# Recognition of a PadR regulator by an antibody Fv

An arginine, flanked by a lysine and another arginine, projected from a strand of the target, a PadR family transcriptional regulator from Paludibaculum. The site extended from this basic stretch to helices bearing aromatic and acidic side chains.

Target sequence: MPPQNSAQTALDLLILTLLDRRGPLHGYAIANFIEDLSDEALKVEEGSLYPALHRMEEKGWVAAEWTITGSKRRARQYSITHGGQSQLSAETQRWAGFSLGVARVLQQA

Starting Fv: VH: QVQLKESGPDLVQPSQTLSLTCTVSGFESTIYYDHWVRQPPGKGLEWVGTLHYDGDTDYNSALKSRLSISRDTSKNQVFLKLSSLETEDTAMYYCTREVFDEDDDATSTYWGQGTSVTVSS VL: DIQMTQTTSSLSASLGDRVTFSCRASQDVGYAVNWYQQKPDGTVKLLIFYASMLQSGVPSRFSGSGSGTDYSLTIANLEQEDFATYFCQQDFTFPFTFGSGTKLEIK

Modelled complex:
């Protein structure tokens, strides 16, 4: 069964995975980590990143707090919640199923 | 639409005080940072200092004893005052405004066109 | 103070080319690197902030990348207006510091 929205599911999965593995991060750091870890195969635009973060905050999967950077600027730092960890597990399972399904079709076609 | 324009004298004498004004238009935000940056002829860019939206300042340590950055919020103007001028203070002076949008954690930075200042007897 | 090094002082390229500018910080700056374009008349514009984020109004042919100490700016499909000088700058900590710049010249 494919995910309801594969592009949105992939981005949510990447964000939650980073916050779970690396702890709290600022939004722009999340985008840069995705690009670095994917060897620039994945680019995360500002117009996709922040709507996803705000939606996930509304759903209670991430929490945000204001911090002050080393250059005395305000920034929002995001962290994964318990609800976000549950969502990460669910989306990981859906992605695994989707990926397997795609692979089966490509092999048997 | 944010526009910045520097104004002030183009020729000043050593030991005098430089006074520059940066006028900002097309701006609407509560979180912002105003920077002054200068470029001596044929040389690189040098950060002069920053005035934060809450009134806090951070100055280049080489200039700190002679430097004052302030603002008039009602006129949306930022001021640079550099006392005890030396010929080495000859440069193009730029003001910039860094604006932070709380809704999407977005940053935008706008530059003035620069104003040339010569410190010479 | 953090030194930002641009070892290449000039590059030559033709219209339609792809060029990459390099910048190295003397320490890890945590993606806090900005890229600026300075035209011959002295006007300066921000292109890229926080290593890879495109400033509003900047064409998508500009992109940035990097991590740690090594950062780069790429321009795809060079246009006439792109022949200018490009500076990197760190804003990780005070004092903010700039690279010496790389001039892009038409071949």
């Amino acid at each position: 069964m494919p995910p309801q929205n594969s592009a949105q599911t992939a981005l949510d999965l990447l964000i939650l995975t980073l916050l779970d593995r690396r702890g709290p991060l600022h939004g722009y750091a999340i985008a840069n980590f995705i690009e670095d870890l994917s060897d620039e195969a994945l680019k995360v635009e500002e117009g996709s990143l922040y709507p996803a973060l705000h939606r996930m905050e509304e759903k209670g999967w991430v929490a945000a707090e204001w911090t002050i950077t080393g250059s005395k600027r305000r920034a929002r730092q995001y962290s994964i919640t318990h609800g976000g960890q549950s969502q990460l597990s669910a989306e990981t399972q859906r992605w695994a199923g989707f990926s397997l399904g795609v692979a089966r079709v490509l092999q048997q076609a | 639409q944010v526009q910045l324009k520097e104004s002030g004298p183009d020729l000043v004498q050593p030991s005098q005080t430089l006074s520059l004004t940066c006028t900002v238009s097309g701006f609407e935000s509560t979180i912002y940072y105003d920077h002054w940056v200068r470029q001596p002829p044929g040389k690189g860019l040098e950060w002069v200092g920053t005035l934060h939206y809450d009134g806090d300042t951070d100055y280049n340590s080489a200039l700190k004893s002679r430097l004052s950055i302030s603002r008039d919020t009602s006129k949306n103007q930022v001021f640079l005052k550099l006392s005890s001028l030396e010929t080495e203070d000859t440069a193009m002076y730029y003001c910039t405004r860094e604006v932070f949008d709380e809704d999407d954690d977005a940053t935008s930075t706008y530059w003035g066109q620069g104003t040339s200042v010569t410190v010479s007897s | 103070d953090i030194q930002m090094t641009q070892t290449t002082s000039s590059l030559s390229a033709s219209l339609g080319d792809r060029v990459t500018f390099s910048c190295r910080a003397s320490q890890d700056v945590g993606y806090a690197v900005n890229w600026y374009q300075q035209k011959p008349d002295g006007t300066v514009k921000l292109l890229i902030f926080y290593a890879s984020m495109l400033q509003s109004g900047v064409p998508s042919r500009f992109s940035g990348s990097g991590s740690g100490t090594d950062y780069s700016l790429t321009i795809a499909n060079l246009e006439q207006e792109d022949f200018a000088t490009y500076f990197c700058q760190q804003d990780f900590t005070f004092p903010f510091t700039f690279g010496s710049g790389t001039k892009l010249e038409i071949k």

All structures and binding effects described here were predicted by computation, and none was measured. The prefixes H: and L: mark the antibody's heavy and light chains, each numbered sequentially, while target residues have no prefix.

## Step 1: H:I31V/H:Y33W/L:Y31H

With H:I31V/H:Y33W/L:Y31H, predicted affinity decreased sharply from the starting design. Originally H:Ile31 rested against Arg74, H:Tyr33 lay against Arg73 and hydrogen-bonded to the Arg74 backbone, and L:Tyr31 covered Asn32 and Phe33 while bonding to Asp36. The variant could not be placed reliably, leaving the cause unresolved.

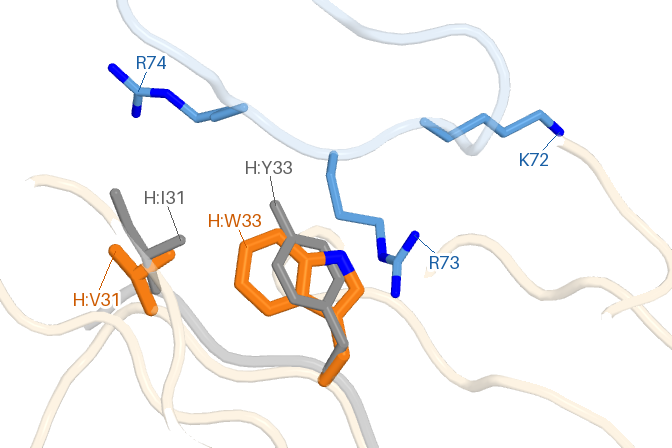
H:Y33W and H:I31V are overlaid on the earlier pose, with old side chains gray, new ones orange, and target Lys72, Arg73 and Arg74 blue. These views use one predicted model apiece and draw its polar contacts as dashes; the description keeps to bonds found in a majority of the models.

## Step 2: H:D105Y/L:F92W

H:D105Y/L:F92W was predicted to be tolerated, and the starting design remained the running best. H:Tyr105 gave up the aspartate's hydrogen bonds to Tyr28 and Tyr78, but bonded to Arg76 and reached His54 and Trp66, perhaps an even exchange. L:Trp92, like the phenylalanine, only grazed Gly70 and Ser71.

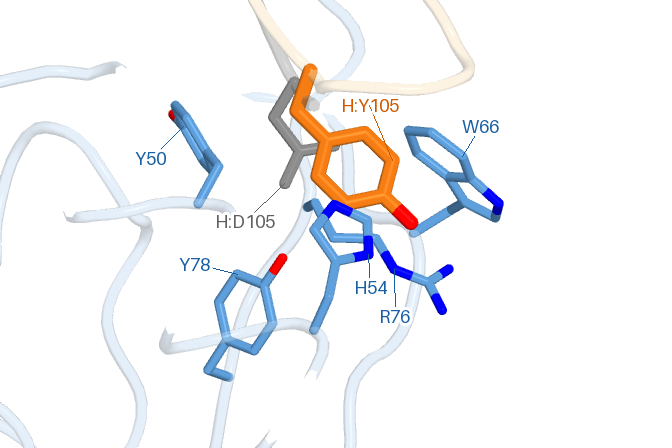
H:D105Y is shown among Tyr50, His54, Trp66, Arg76 and Tyr78.

## Step 3: H:Y53F/H:F100N/L:F94L

H:Y53F/H:F100N/L:F94L was predicted to boost binding and became the running best. H:Phe53 retained little of the tyrosine's contact with Arg74, H:Asn100 gave up packing against Trp66, and L:Leu94 still lay against Ser71 and Lys72.

Elsewhere, H:Asp104 gained a hydrogen bond to His54 and H:Asp105 to Tyr50, while H:Asp56 and H:Glu102 lost salt bridges. CDR-H3 may have settled more favorably, but no single replacement could be credited.

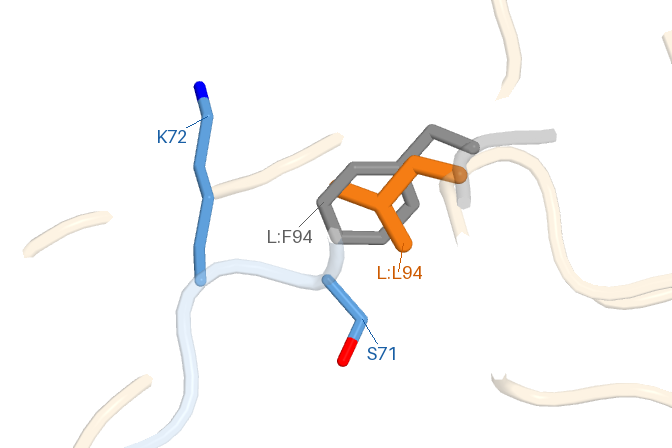
L:F94L appears beside Ser71 and Lys72.

## Step 4: H:Y33F/H:D104W/H:T107F

The combination H:Y33F/H:D104W/H:T107F was predicted to be severely damaging, and no dependable complex emerged. H:Phe33 lacked the hydroxyl for bonding to the Arg74 backbone. Large rings also replaced H:Asp104, which had bonded to His54, and H:Thr107, whose backbone had bonded to Tyr28. Either lost polar interactions or crowding could have been responsible.

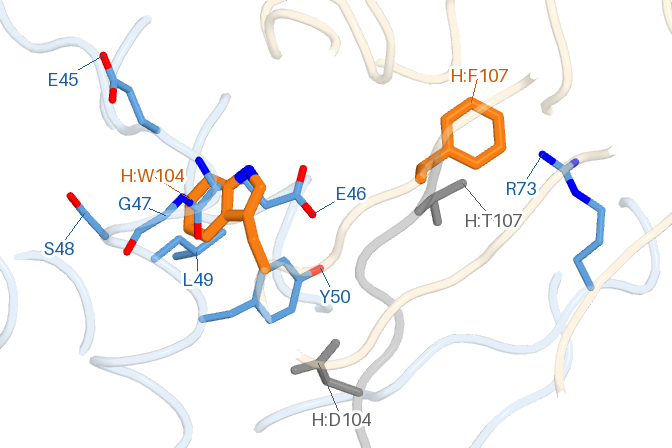
H:D104W and H:T107F are superimposed on the earlier pose near Glu46, Tyr50 and Arg73.

## Step 5: H:E98Q/H:D104T/L:F96L

Predicted affinity was essentially unchanged by H:E98Q/H:D104T/L:F96L, which was not retained. H:Gln98 exchanged the salt bridge to Arg73 for a hydrogen bond and packing, suggesting that a neutral polar partner could serve. H:Thr104 kept Tyr50 but lost His54, and L:Leu96 lost Arg73 and only brushed Ser71.

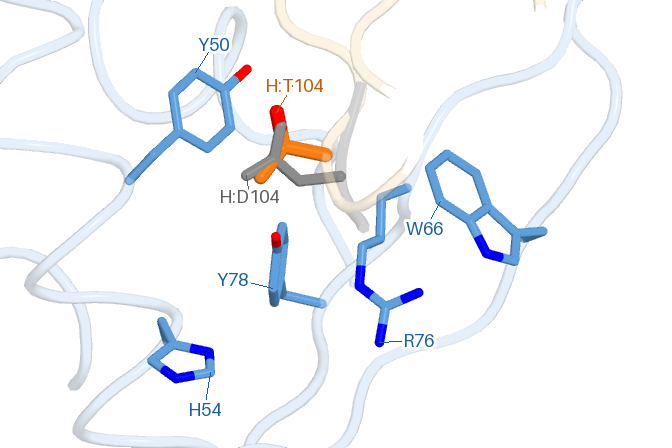
H:D104T is drawn with Tyr50, His54, Trp66, Arg76 and Tyr78.

## Step 6: H:Y33H/L:S52D

H:Y33H/L:S52D was predicted to diminish binding greatly, and the model gave no trustworthy placement. Histidine may have been too short to reproduce the bond from H:Tyr33 to the Arg74 backbone. Replacing L:Ser52, a hydrogen-bond partner of Asn32, may also have brought negative charge too near Glu35 and Asp36.

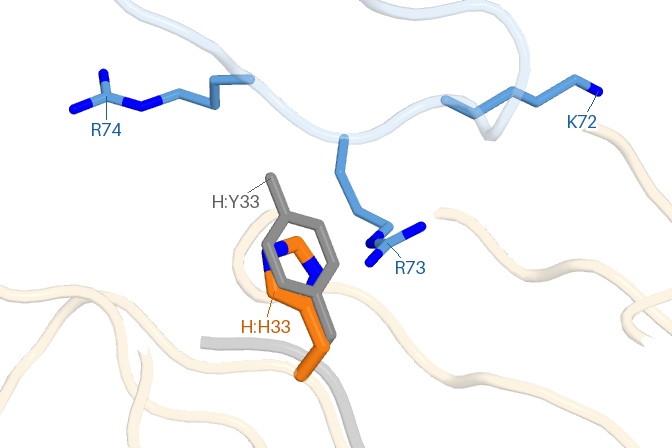
H:Y33H is laid onto the earlier pose beside Lys72, Arg73 and Arg74.

## Step 7: H:D104S/L:S52L

Predicted affinity decreased with H:D104S/L:S52L. H:Ser104 kept Tyr50 but lost His54, while L:Leu52 traded a hydrogen bond to Asn32 for packing against Asn32 and Glu35. Since losing His54 had been tolerated in step 5, a nonpolar leucine against this polar helix seemed the likelier cause.

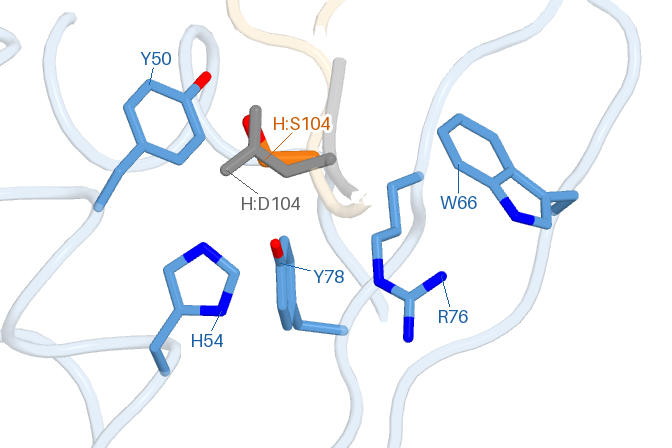
H:D104S is shown with Tyr50, His54, Trp66, Arg76 and Tyr78.

## Step 8: H:Y33N/H:D103E

The pair H:Y33N/H:D103E was predicted to be damaging. H:Asn33 scarcely reached Lys72 and Arg73, losing both the tyrosine's packing and its bond to the Arg74 backbone. H:Glu103 remained as peripheral as the aspartate. The loss therefore probably reflected removal of the tyrosine, whose flat ring suits an arginine neighbor.

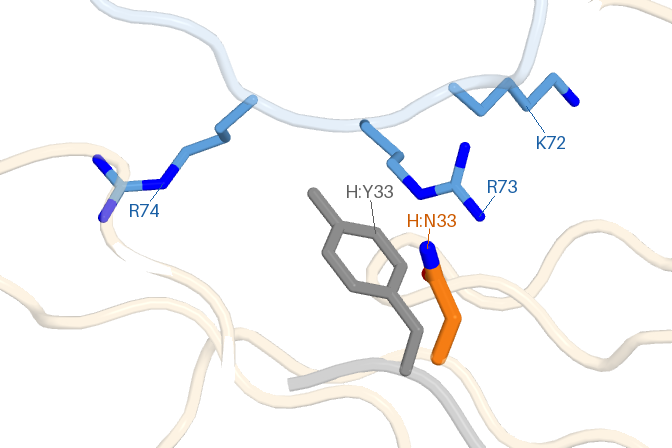
H:Y33N appears with Lys72, Arg73 and Arg74.

## Step 9: H:T107R/L:L94R

H:T107R/L:L94R left predicted affinity about level and was not carried forward. H:Arg107 preserved the backbone hydrogen bond to Tyr28, and L:Arg94 still lay against Lys72. The new positive charges sat close to Arg73 and Lys72, respectively, and the contacts did not explain why no penalty followed.

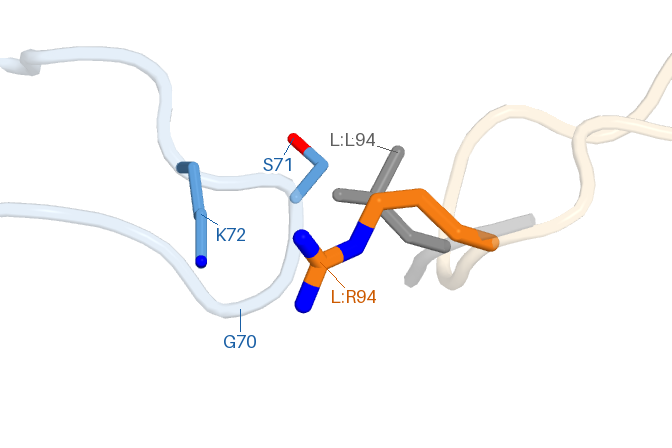
L:L94R is drawn beside Gly70, Ser71 and Lys72.

## Step 10: H:E98I/L:Y50L

A large decrease in predicted affinity followed H:E98I/L:Y50L. H:Ile98 touched Arg73 but could not form the glutamate's salt bridge. Whereas L:Tyr50 had engaged His26, Tyr28 and Asn32, L:Leu50 lay against Thr67 and Thr69 in a different binding orientation. Either original side chain may have helped hold the Fv in position.

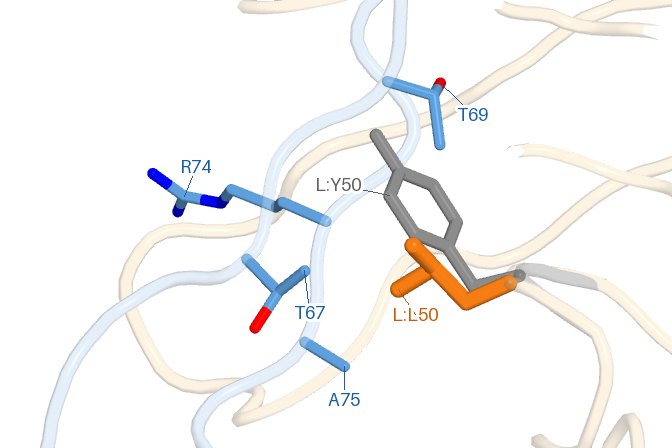
L:Y50L is shown near Thr67, Thr69, Arg74 and Ala75, with the old binder laid onto the new pose.

## Step 11: H:D105R/L:D91S

H:D105R/L:D91S was predicted to diminish binding. H:Arg105 rested against Tyr50 without the aspartate's hydrogen bonds to that residue and the Arg76 backbone. L:Ser91 kept a backbone bond to Ser71 but lost the salt bridge and other contacts with Arg73. Removing carboxylates plausibly made the Fv a poorer match for this basic strand.

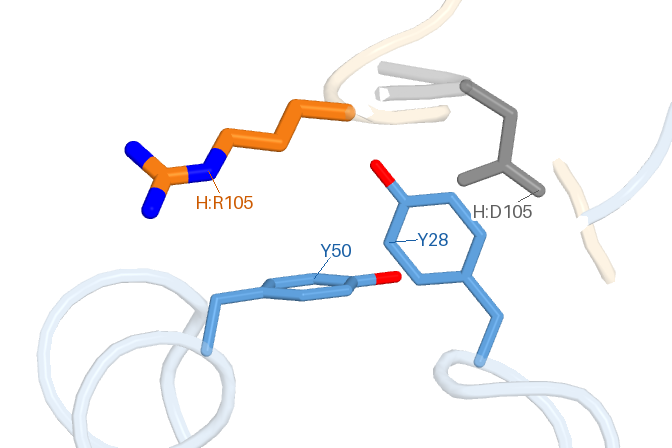
H:D105R appears with Tyr28 and Tyr50, with the old binder superimposed on the new pose.

## Step 12: H:Y33N/H:T107V

With H:Y33N/H:T107V, predicted affinity decreased steeply. H:Asn33 bonded to the Lys72 backbone in place of the tyrosine's contacts with Arg73 and Arg74, and H:Val107 lost the backbone bond to Tyr28. Arginine had preserved that bond in step 9, so valine may have shifted the loop, compounding the loss of the tyrosine.

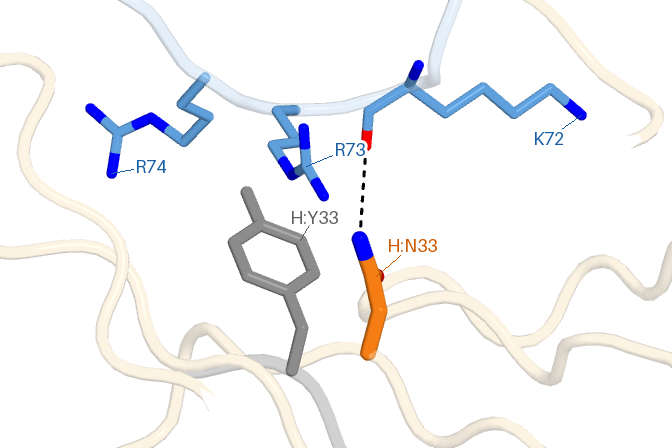
H:Y33N is shown alongside Lys72, Arg73 and Arg74.

## Step 13: L:G30I/L:S52R

Predicted affinity increased with L:G30I/L:S52R, which became the running best. L:Arg52 kept the serine's hydrogen bond to Asn32, lay along Asn32, Glu35 and Asp36, and formed salt bridges with Asp36 and Glu40. A long, positively charged side chain suited this acidic patch. Neither L:Gly30 nor L:Ile30 made a persistent target contact, so the arginine was the likelier contributor, although it was not tested alone.

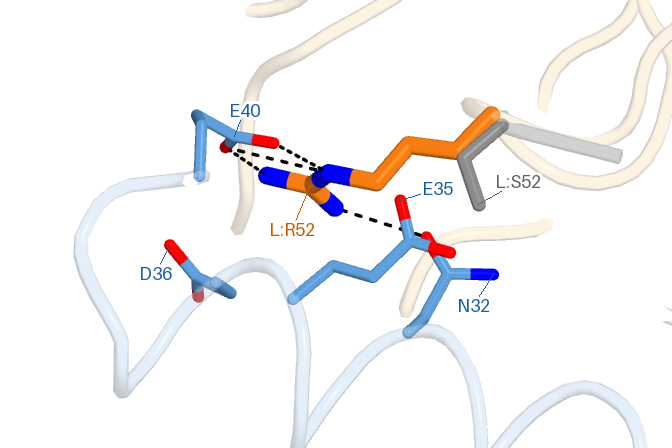
L:S52R is drawn with Asn32, Glu35, Asp36 and Glu40.

## Step 14: H:Y33N/L:T93D

The replacements H:Y33N/L:T93D were predicted to be damaging. H:Asn33 again only skimmed the strand that tyrosine had engaged, and L:Asp93 lost the threonine's hydrogen bond to the Gly70 backbone. L:Leu94 and L:Phe96 also lost packing against Ser71 and Arg73, respectively, suggesting a looser fit along this segment.

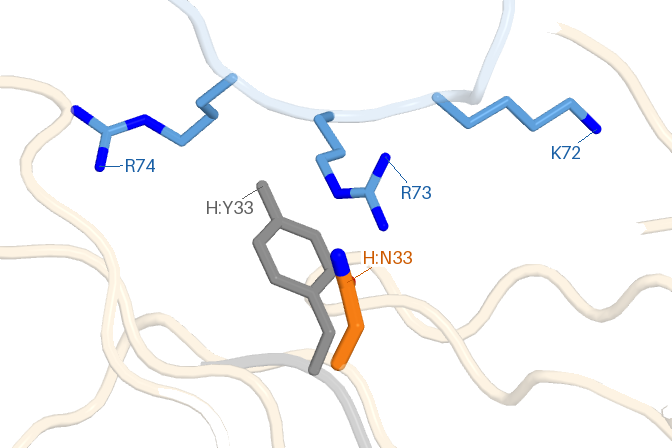
H:Y33N is seen next to Lys72, Arg73 and Arg74.

## Step 15: H:E98D/L:F49W

H:E98D/L:F49W decreased predicted affinity. H:Asp98 still formed a salt bridge with Arg73, and L:Trp49 still lay against Tyr28, so the direct contacts did not explain the result. The shorter acid or larger ring may have disturbed CDR-H3, which gained some hydrogen bonds but lost those from H:Asp104 to His54, H:Asp105 to Arg76 and H:Thr107 to Tyr28.

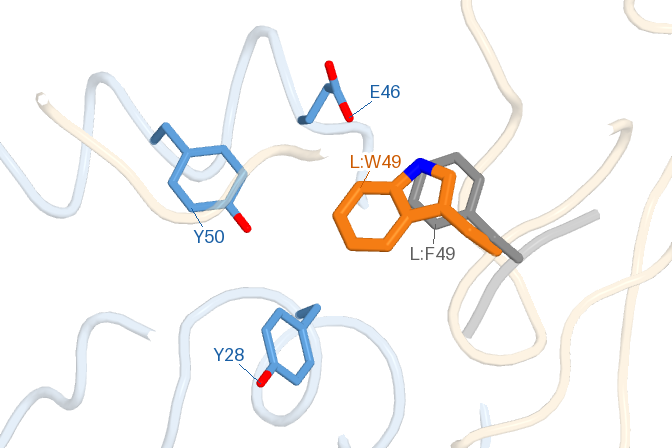
L:F49W appears with Tyr28, Glu46 and Tyr50.

## Step 16: H:Y33N/H:D104T/L:M53R

H:Y33N/H:D104T/L:M53R was predicted to diminish binding severely. L:Arg53 kept the methionine's contact with Tyr28, adding a salt bridge to Glu35 and hydrogen bonds to Asn32 and the Val44 backbone. However, H:Asn33 exchanged Arg73 and Arg74 for the Lys72 backbone, and H:Thr104 lost His54. Any benefit from the arginine was apparently outweighed.

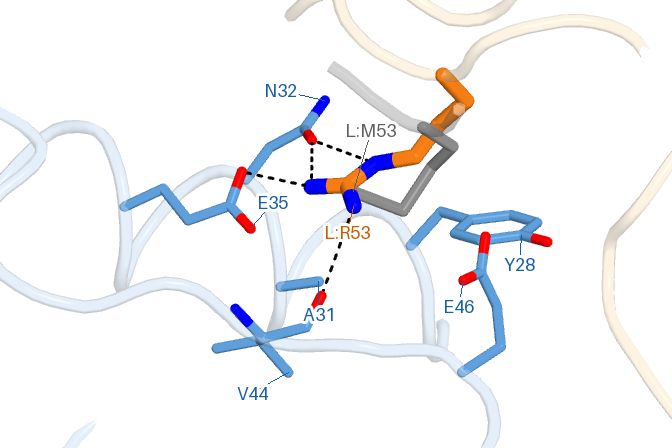
L:M53R is shown among Tyr28, Asn32, Glu35 and Val44.

## Step 17: H:D101E/L:Y31V/L:L94Y

Predicted affinity decreased greatly with H:D101E/L:Y31V/L:L94Y. L:Val31 touched only Asn32, losing the tyrosine's packing against Phe33 and Asp36 and its hydrogen bond to Asp36. L:Tyr94 bonded to the Ser71 backbone but left Lys72, and H:Glu101 stayed marginal. Reduced coverage of the helix was a plausible cause, though not an isolated one.

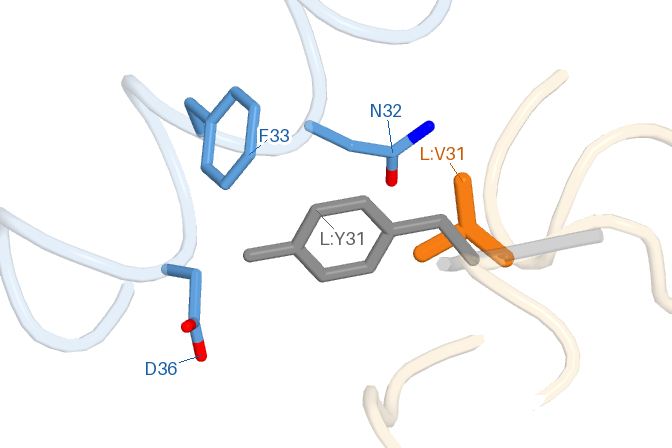
L:Y31V is drawn beside Asn32, Phe33 and Asp36.

## What the target favored

The best design came from step 13 and carried H:Y53F/H:F100N/L:G30I/L:S52R/L:F94L. Its interface was modelled with confidence, and its predicted affinity was far above that of the starting Fv.

Final Fv: VH: QVQLKESGPDLVQPSQTLSLTCTVSGFESTIYYDHWVRQPPGKGLEWVGTLHFDGDTDYNSALKSRLSISRDTSKNQVFLKLSSLETEDTAMYYCTREVNDEDDDATSTYWGQGTSVTVSS VL: DIQMTQTTSSLSASLGDRVTFSCRASQDVIYAVNWYQQKPDGTVKLLIFYARMLQSGVPSRFSGSGSGTDYSLTIANLEQEDFATYFCQQDFTLPFTFGSGTKLEIK

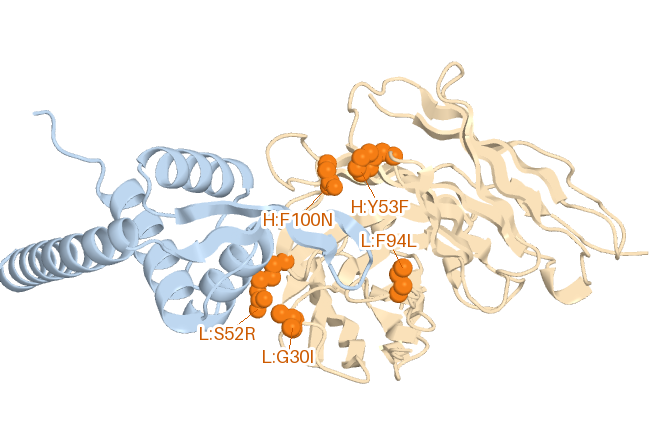
The final complex is shown with the target pale blue, the binder pale orange and the side chains that differ from the start as orange spheres.

Along the basic strand, the predictions favored aromatic and acidic partners for Arg73: H:Tyr33, which also bonded to the Arg74 backbone, together with H:Glu98 and L:Asp91. Glutamine was tolerated in place of H:Glu98. In CDR-H3, H:Asp104 and H:Asp105 engaged His54, Tyr50 and Arg76 with some latitude in side chain, while the H:Thr107 backbone bonded to Tyr28.

Along the helix from Tyr28 to Asp36, the predictions favored the rings of L:Tyr31, L:Phe49 and L:Tyr50, with the positive charge of L:Arg52 reaching Asp36 and Glu40.

They argued most consistently against replacing H:Tyr33, since every variant lacking it lost predicted affinity. They also disfavored aliphatic substitutes for the light-chain tyrosines at the interface, an acidic or nonpolar residue in place of L:Arg52, and removal of the H:Asp105 and L:Asp91 carboxylates together. Because replacements always came in combination, each of these preferences remained an inference.